# Sequence changes in a minibinder against a DUF1579 protein

The target was a DUF1579 domain-containing protein from Longimicrobium.

Target sequence: MSTETQALHPFLARMVGEWTYEFQSSGGPGEPPAQFTGTESIRHLGGPWITCEGRGANPDGSMGATLMTLGYDAGRNRVSGAYIGSMMAHQWLYDGEVNASGSLLELNSEGPSYTVDGAMAKYLDTIMFDGDDHRVMTSRFQDENGAWNEFMRVDYRRVS

Starting minibinder, the first template: MKNVSAERIIRIFERLYGENPAYREAIEILKEKLDELGEDDPRLRWLVEIATFNMRTGSADFEFLRR

The two are predicted to dock like this:
């Protein structure tokens, strides 16, 4: 097998395309379910890298923009990357791996601790394919007992 | 959101988004709602869920917090 560091990992190649996403809430007491939507354009930047550009389609006319970069480092058998968004100043730096079956990418990162001001805590984002046209991204934080707590889930569905 | 502490999520929001003027008031309202309703209240958990998505997508529509 070639050890070329410029090759696009099959998991990342599978992500390339145009996607919509939605987040659905079951609704609060006396409230109807809520639904939020947006898009993500994923492109092969070149070599081992993809860019994932996200846009929220908000009813108030506001728009959030996100950018995730992911690249596979064959020498380390690891995925590197970053995640930024227009709504926050914190840059998430990823170090992760694809599981043995090739269906799940785990991305380790660090972000603000909810208990100690100025301290960092561990976060874990995952990207899992459920067929070629459906992928799920979840975000978890690690609590003081070492347990992982999921606080975000986004379902993406391919448009093209 | 099962078993996820609403208070912990609100604290994470404060750390991530608290310097963003568009979200500061929303975070303070969520903290007031936590005190008023309690950690396990279904309305609080719903408010946190909607706020999570709005902040993540860049929306500044937080009128739902005032109802």
């Amino acid at each position: 097998m070639s050890t070329e560091t410029q090759a696009l990992h099959p998991f990342l190649a599978r992500m390339v395309g145009e996607w919509t996403y939605e987040f659905q809430s079951s609704g609060g007491p006396g409230e109807p379910p809520a639904q939020f939507t947006g898009t993500e354009s994923i492109r092969h930047l070149g070599g081992p890298w993809i860019t994932c550009e996200g846009r929220g389609a908000n009813p108030d006319g506001s728009m959030g923009a996100t950018l995730m970069t992911l690249g596979y480092d064959a020498g380390r058998n690891r995925v590197s990357g970053a995640y930024i968004g227009s709504m926050m100043a914190h840059q998430w730096l990823y170090d992760g791996e694809v599981n043995a079956s090739g269906s799940l990418l785990e991305l380790n990162s660090e972000g603000p601790s909810y208990t100690v001001d100025g301290a960092m805590a561990k976060y874990l984002d995952t990207i899992m394919f459920d067929g070629d046209d459906h992928r799920v991204m979840t975000s978890r934080f690690q609590d003081e007992n070492g347990a992982w707590n999921e606080f975000m889930r986004v379902d993406y569905r391919r448009v093209s | 959101m099962k078993n996820v502490s609403a208070e912990r999520i609100i604290r994470i929001f404060e750390r991530l988004y608290g310097e963003n003027p568009a979200y500061r008031e929303a975070i303070e309202i969520l903290k007031e709602k936590l005190d008023e309703l309690g950690e396990d209240d279904p309305r609080l958990r719903w408010l946190v869920e909607i706020a999570t998505f709005n902040m993540r997508t860049g929306s500044a529509d937080f009128e739902f917090l005032r109802r």

All structures and effects of sequence changes described here were predicted by computer, and none was measured.

## 1. R8Q and I12V

Together, R8Q and I12V in helix 1 left predicted binding about the same. Gln8 gave up the arginine's salt bridges to target Asp143 and Glu144, and Val12 kept target Tyr114 but lost Phe141. The binder's Met1 and Val4 settled against this aromatic patch, perhaps compensating.

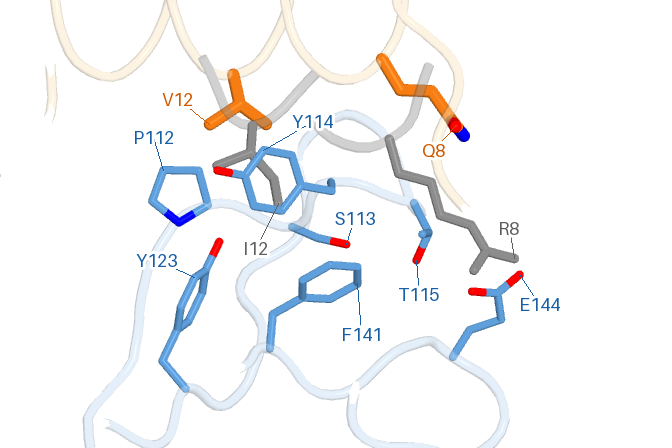
R8Q and I12V near target Tyr114 and Phe141, with old side chains gray, new ones orange and target residues blue. The close-ups each come from a single predicted structure, whose polar contacts are dashed; some don't hold up in repeat predictions, and the text doesn't count them.

## 2. S59K

The loop replacement S59K made no real difference in silico. Serine had only grazed the target, whereas lysine lay against target Phe36 and Gly56 and hydrogen-bonded to the backbone of Thr37 and Ala57. The added contacts brought no evident benefit.

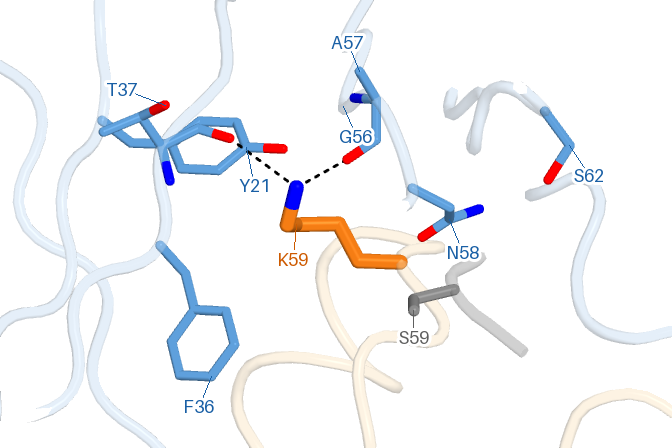
S59K beside target Phe36, Thr37, Gly56 and Ala57.

## 3. I12V and N20F

With I12V and N20F, computed binding held steady. Val12 touched target Tyr114, Phe141 and Phe151. In the loop after helix 1, Phe20 traded a hydrogen bond to the backbone of target Met87 for nonpolar contact with Met87 and Met88, possibly an even exchange.

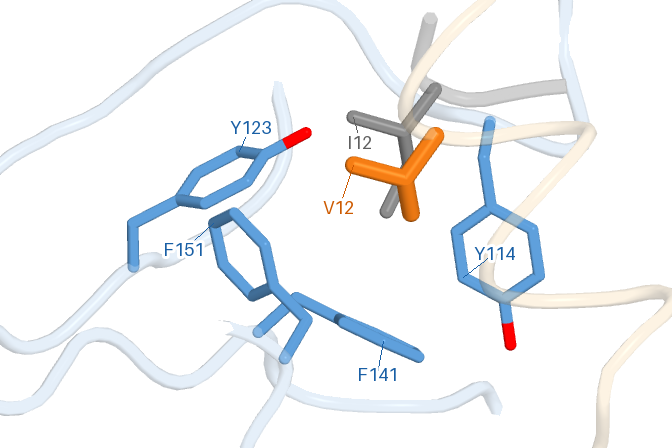
I12V among target Tyr114, Phe141 and Phe151.

## 4. R43K and S59T

The mutant carrying R43K and S59T came out level in the prediction. Lys43, in helix 3, preserved the positive charge and the salt bridge to target Glu31, while Thr59 added contact with target Phe36.

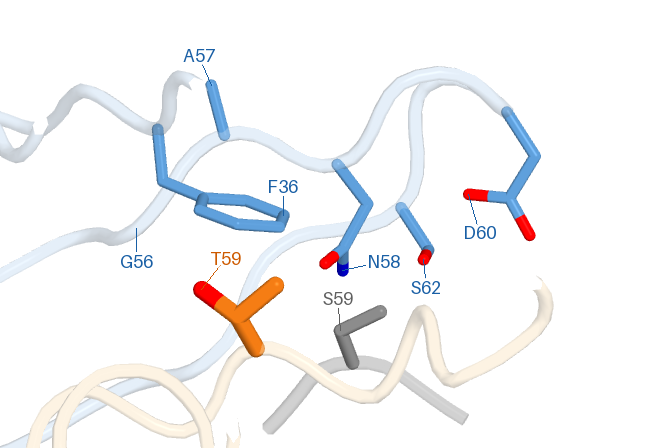
S59T near target Phe36 and Asn58.

## 5. L16G and E49S

The pair L16G and E49S was predicted to bind far more weakly, and the mutant could not be placed reliably. Leu16, in helix 1, had nestled against target His90, Trp92 and Pro112, and Glu49, in helix 3, against target Phe23 and Ser25. Either truncation could have removed important packing, and glycine also tends to destabilize helices.

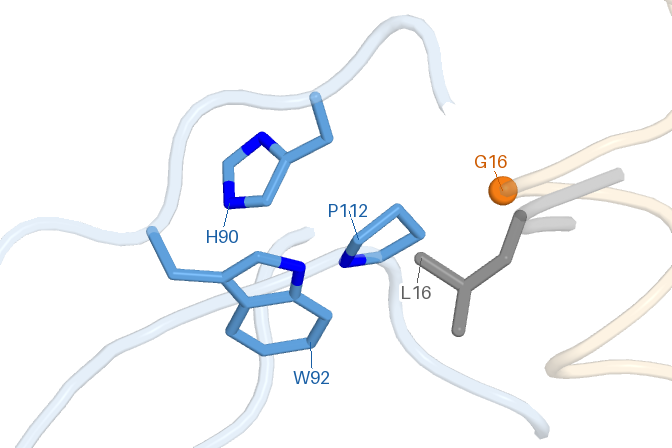
L16G beside target His90, Trp92 and Pro112.

## 6. R43I

R43I performed much like the template in silico. Isoleucine exchanged the salt bridge to target Glu31 for contact with Pro29, suggesting that the charge was dispensable.

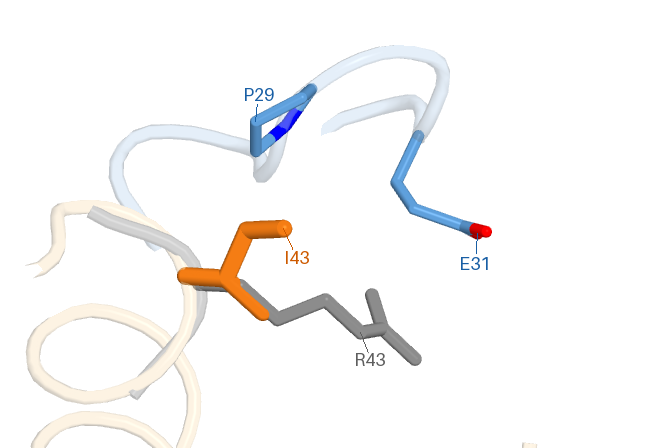
R43I near target Pro29 and Glu31.

## 7. L16K and N54D

For L16K with N54D, computed binding went down sharply and no dependable pose emerged. Lysine brought a charge to the site facing target Trp92 and Pro112. Aspartate brought another to helix 3, where Asn54 had brushed target Phe36. Burying either against nonpolar rings would probably be costly.

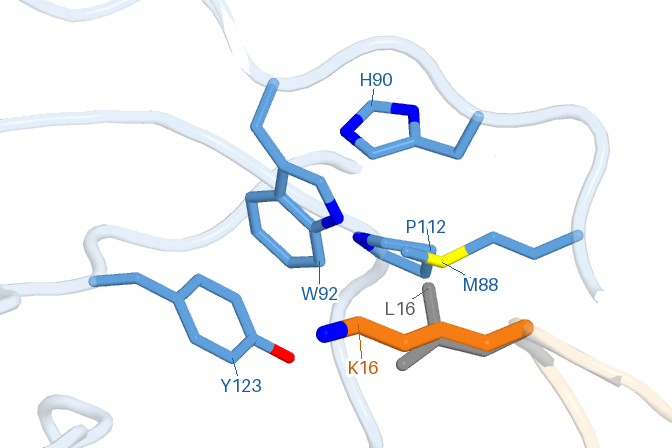
L16K laid onto the template's pose, near target His90, Trp92 and Pro112.

## 8. L16Q and S59V

The L16Q and S59V mutant underperformed in silico. Gln16 retained target Trp92 and Pro112 but lost His90, while Val59 gained target Phe36 and Gly56. Other replacements at 59 had been tolerated and every mutant lacking Leu16 had fallen behind, so losing leucine was the likelier cause.

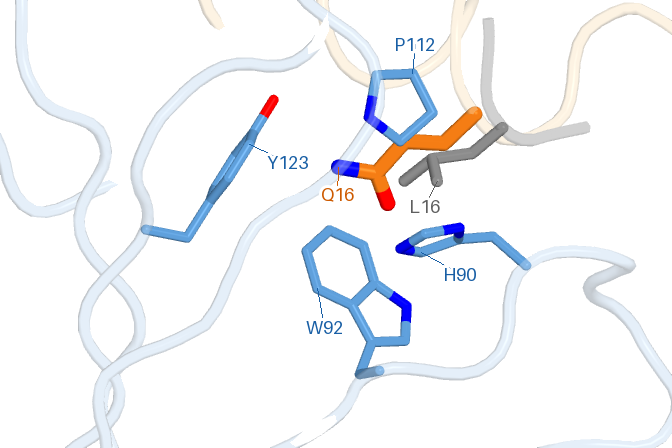
L16Q beside target His90, Trp92 and Pro112.

## 9. R43F

Predicted binding was essentially unchanged by R43F. Like isoleucine, phenylalanine rested against target Pro29 instead of pairing with Glu31. The position seemed indifferent to the choice between a positive and a hydrophobic side chain.

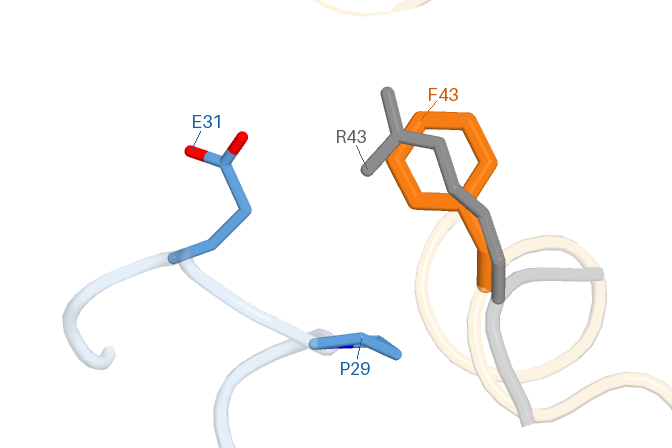
R43F near target Pro29 and Glu31.

## 10. I12V and N54L

Combining I12V with N54L gave a mutant predicted to bind more tightly, and it became the template. Leu54 turned a glancing contact with target Phe36 into nonpolar packing. Val12 kept target Tyr114, which the binder's Met1 and Val4 also reached. Earlier mutants containing I12V had been neutral, hinting at a contribution from Leu54, though it was never tested alone.

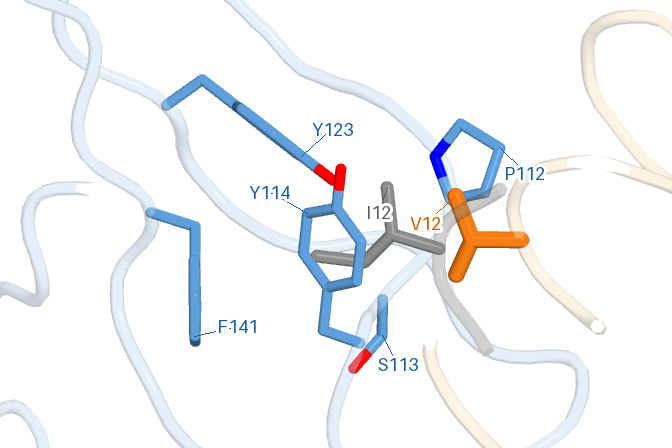
I12V near target Tyr114 and Phe141.

## 11. N20F and F53I

N20F and F53I together left computed binding about where it was. Phe20 spread across target Met87, Met88 and Ala89, a loop that asparagine had hardly reached in this template. In helix 3, Ile53 kept target Phe23 and gained Met152 but lost Tyr21, Phe36 and Val154. Gains and losses may have cancelled.

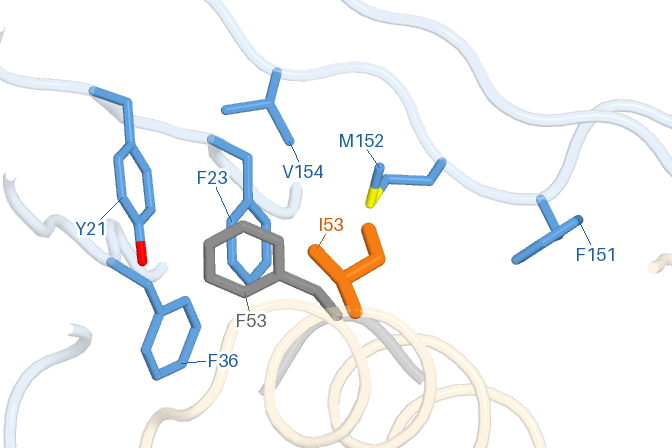
F53I among target Tyr21, Phe23, Phe36 and Met152.

## 12. M1N and R67S

The terminal replacements M1N and R67S came out behind in the prediction. The pose shifted, and Asn1 lacked methionine's contacts with target Tyr114 and Phe151 and its backbone hydrogen bond to Glu150. Ser67 reduced a salt bridge with target Glu31 to a hydrogen bond. Either loss could have mattered.

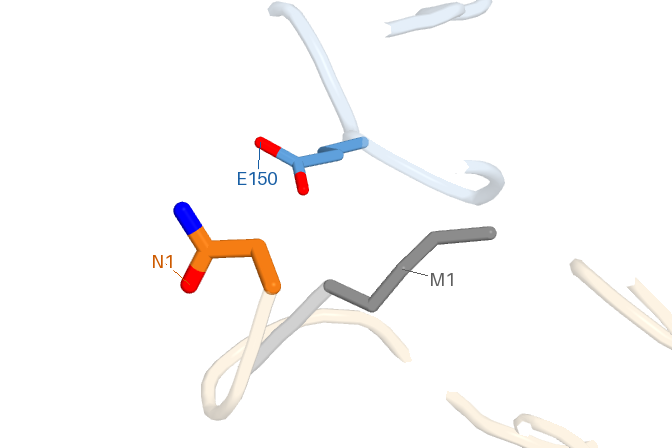
M1N near target Glu150, with the old binder laid onto the new pose.

## 13. L54M and R56H

With L54M and R56H in helix 3, the binder was predicted to bind worse. Its pose moved, and Met54 made no consistent contact where leucine had met target Phe36. His56 still touched target Tyr83 and Met152 but lost the salt bridge to Asp125, plausibly because histidine is shorter and mostly uncharged.

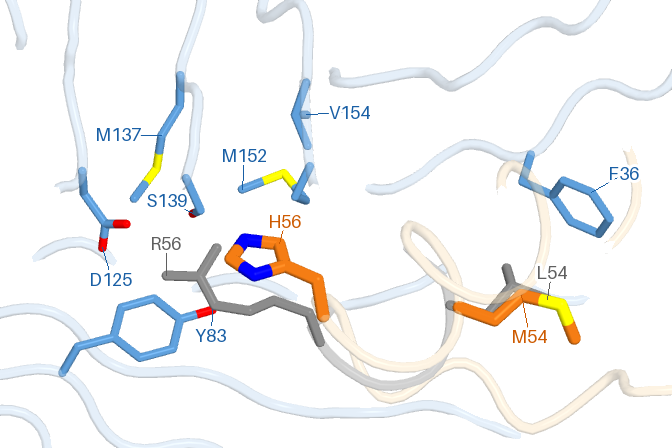
L54M and R56H with target Phe36, Tyr83, Asp125 and Met152.

## 14. F53L and A60L

Computed binding dropped steeply for F53L with A60L. Leu53 held target Phe23 and Val154 but lost Tyr21 and Phe36, while the loop residue Leu60 added contact with target Asn58. The binder's Met1 also lost its contacts. Isoleucine had been tolerated at 53 despite similar losses, so the contacts did not explain the size of the drop.

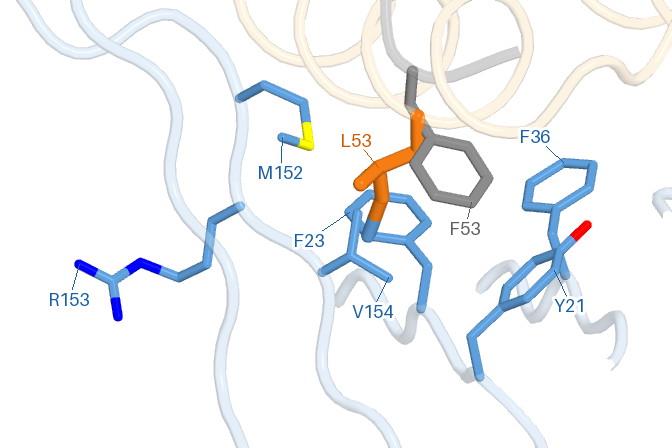
F53L among target Tyr21, Phe23, Phe36 and Val154.

## 15. R8Q

On its own, R8Q outperformed the template in silico and was carried forward. Arginine had contacted target Thr115 and formed a salt bridge with Asp117. Glutamine instead hydrogen-bonded to the backbone of target Tyr114, while the binder's Arg11 moved against Asp117. A shorter, neutral side chain may have fitted this loop better, although R8Q with I12V had not helped the starting design.

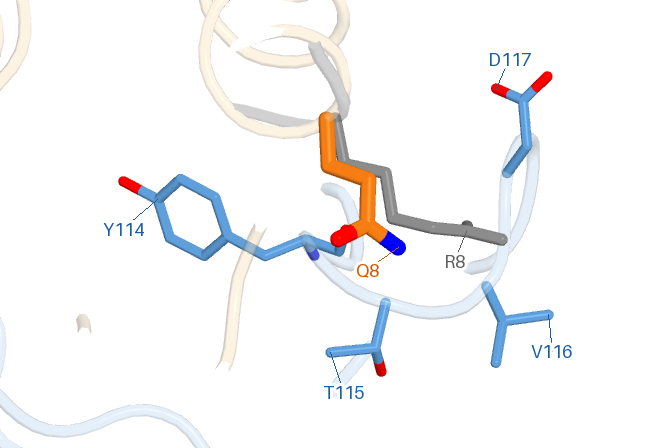
R8Q beside target Tyr114, Thr115 and Asp117.

## 16. I50T and F53I

The helix 3 pair I50T and F53I finished even with the template in the prediction. Thr50 kept target Phe36 and added a hydrogen bond to Ser25, perhaps offsetting the narrower reach of Ile53, which retained only target Phe23 and Met152.

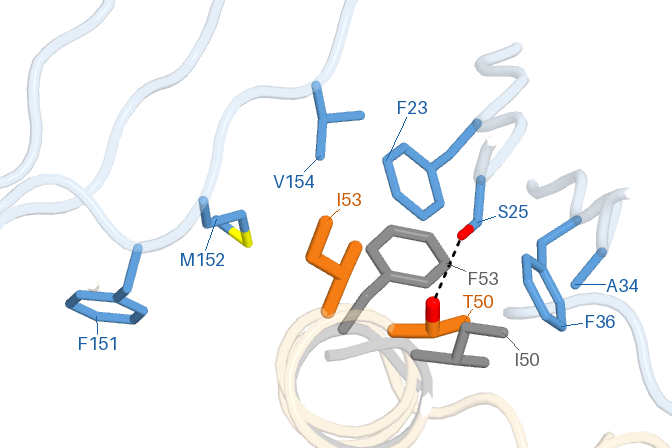
I50T and F53I with target Phe23, Ser25, Phe36 and Met152.

## 17. N20F and Y23P

The mutant with N20F and Y23P was predicted to bind better and became the template. Phe20 extended the contact from target Met87 to Met88 and Ala89, and the binder's Leu16 formed a backbone hydrogen bond with Ala89. Pro23, in helix 2, touched target Met87 as tyrosine had. N20F had been neutral with other partners, so proline may have helped by stiffening the neighboring backbone.

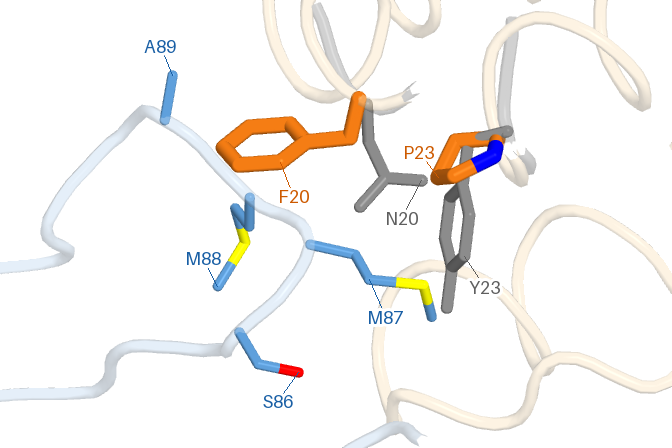
N20F and Y23P beside target Met87, Met88 and Ala89.

## 18. P42Y and R56D

P42Y and R56D, both in helix 3, came out far behind in the prediction, with no trustworthy pose. Pro42 had lain against target Pro29, and Arg56 had paired with target Asp125 while touching Phe151 and Met152. Aspartate would likely repel Asp125, though the bulky tyrosine could also have interfered.

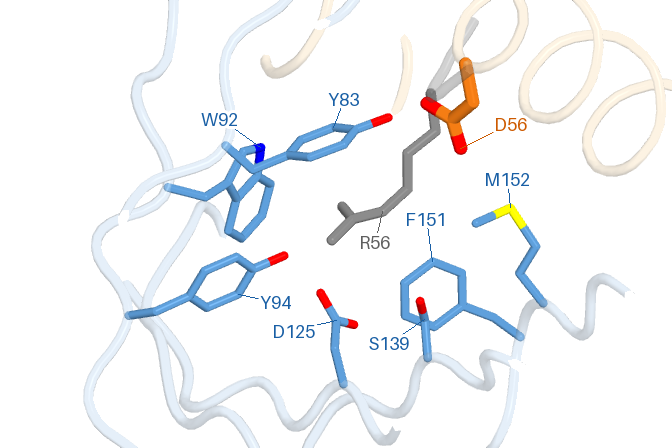
R56D laid onto the template's pose, near target Tyr83, Asp125 and Met152.

## 19. F13L and F53I

With F13L and F53I, computed binding went up, and both replacements were kept. Neither side chain at position 13, in helix 1, consistently touched the target. Ile53 again held only target Phe23 and Met152, while the binder's Leu54 reached Phe23 and Arg56 hydrogen-bonded to target Ser139. F53I had been neutral in other pairings, so Leu13 may have acted indirectly through the binder's own packing.

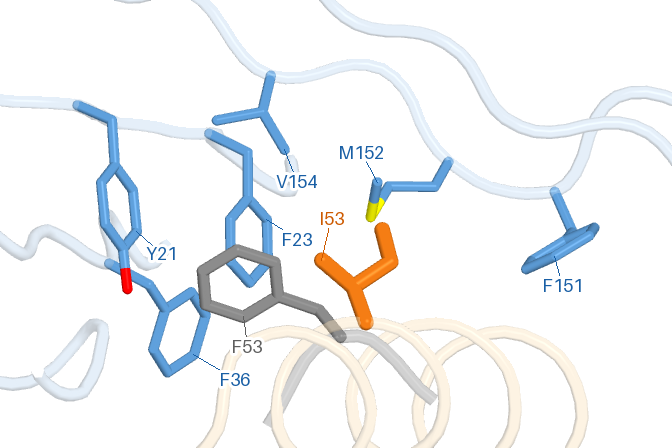
F53I among target Phe23, Phe36, Phe151 and Met152.

## What the predictions favored

The best design carried R8Q, I12V, F13L, N20F, Y23P, F53I and N54L. It was predicted to bind far better than the starting minibinder, with a confidently modelled interface.

Final sequence: MKNVSAEQIIRVLERLYGEFPAPREAIEILKEKLDELGEDDPRLRWLVEIATILMRTGSADFEFLRR

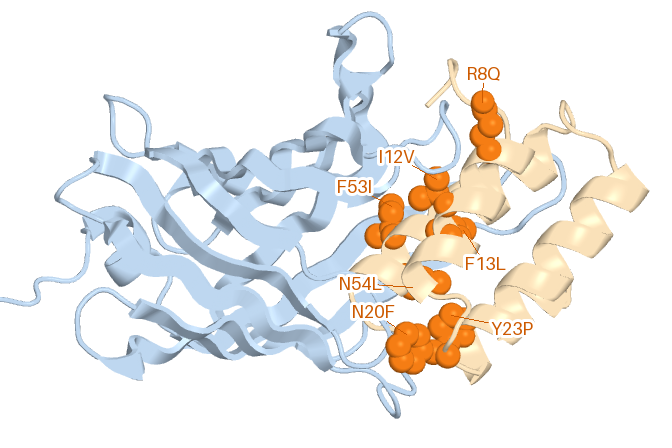
The final complex, with the target pale blue, the binder pale orange and side chains that differ from the start as orange spheres.

The predictions favored nonpolar coverage of the target's aromatic and methionine-rich surfaces, though most evidence came from paired replacements. Binder Met1, Val4 and Val12 covered target Tyr114, with neutral Gln8 preferred to arginine beside them. Leu16 suited target His90, Trp92 and Pro112, and Phe20 with Pro23 suited the Met87 loop.

In helix 3, the favored arrangement set hydrophobic Ile50, Ile53 and Leu54 over target Phe23 and Phe36, with the long, positive Arg56 reaching target Asp125. Positions 43 and 59 accepted varied chemistry without a predicted gain.

The changes to avoid, each seen in a pair with weaker computed binding, were glycine or polar residues at 16, asparagine at 1, aspartate or methionine at 54, histidine or aspartate at 56, and leucines at both 53 and 60.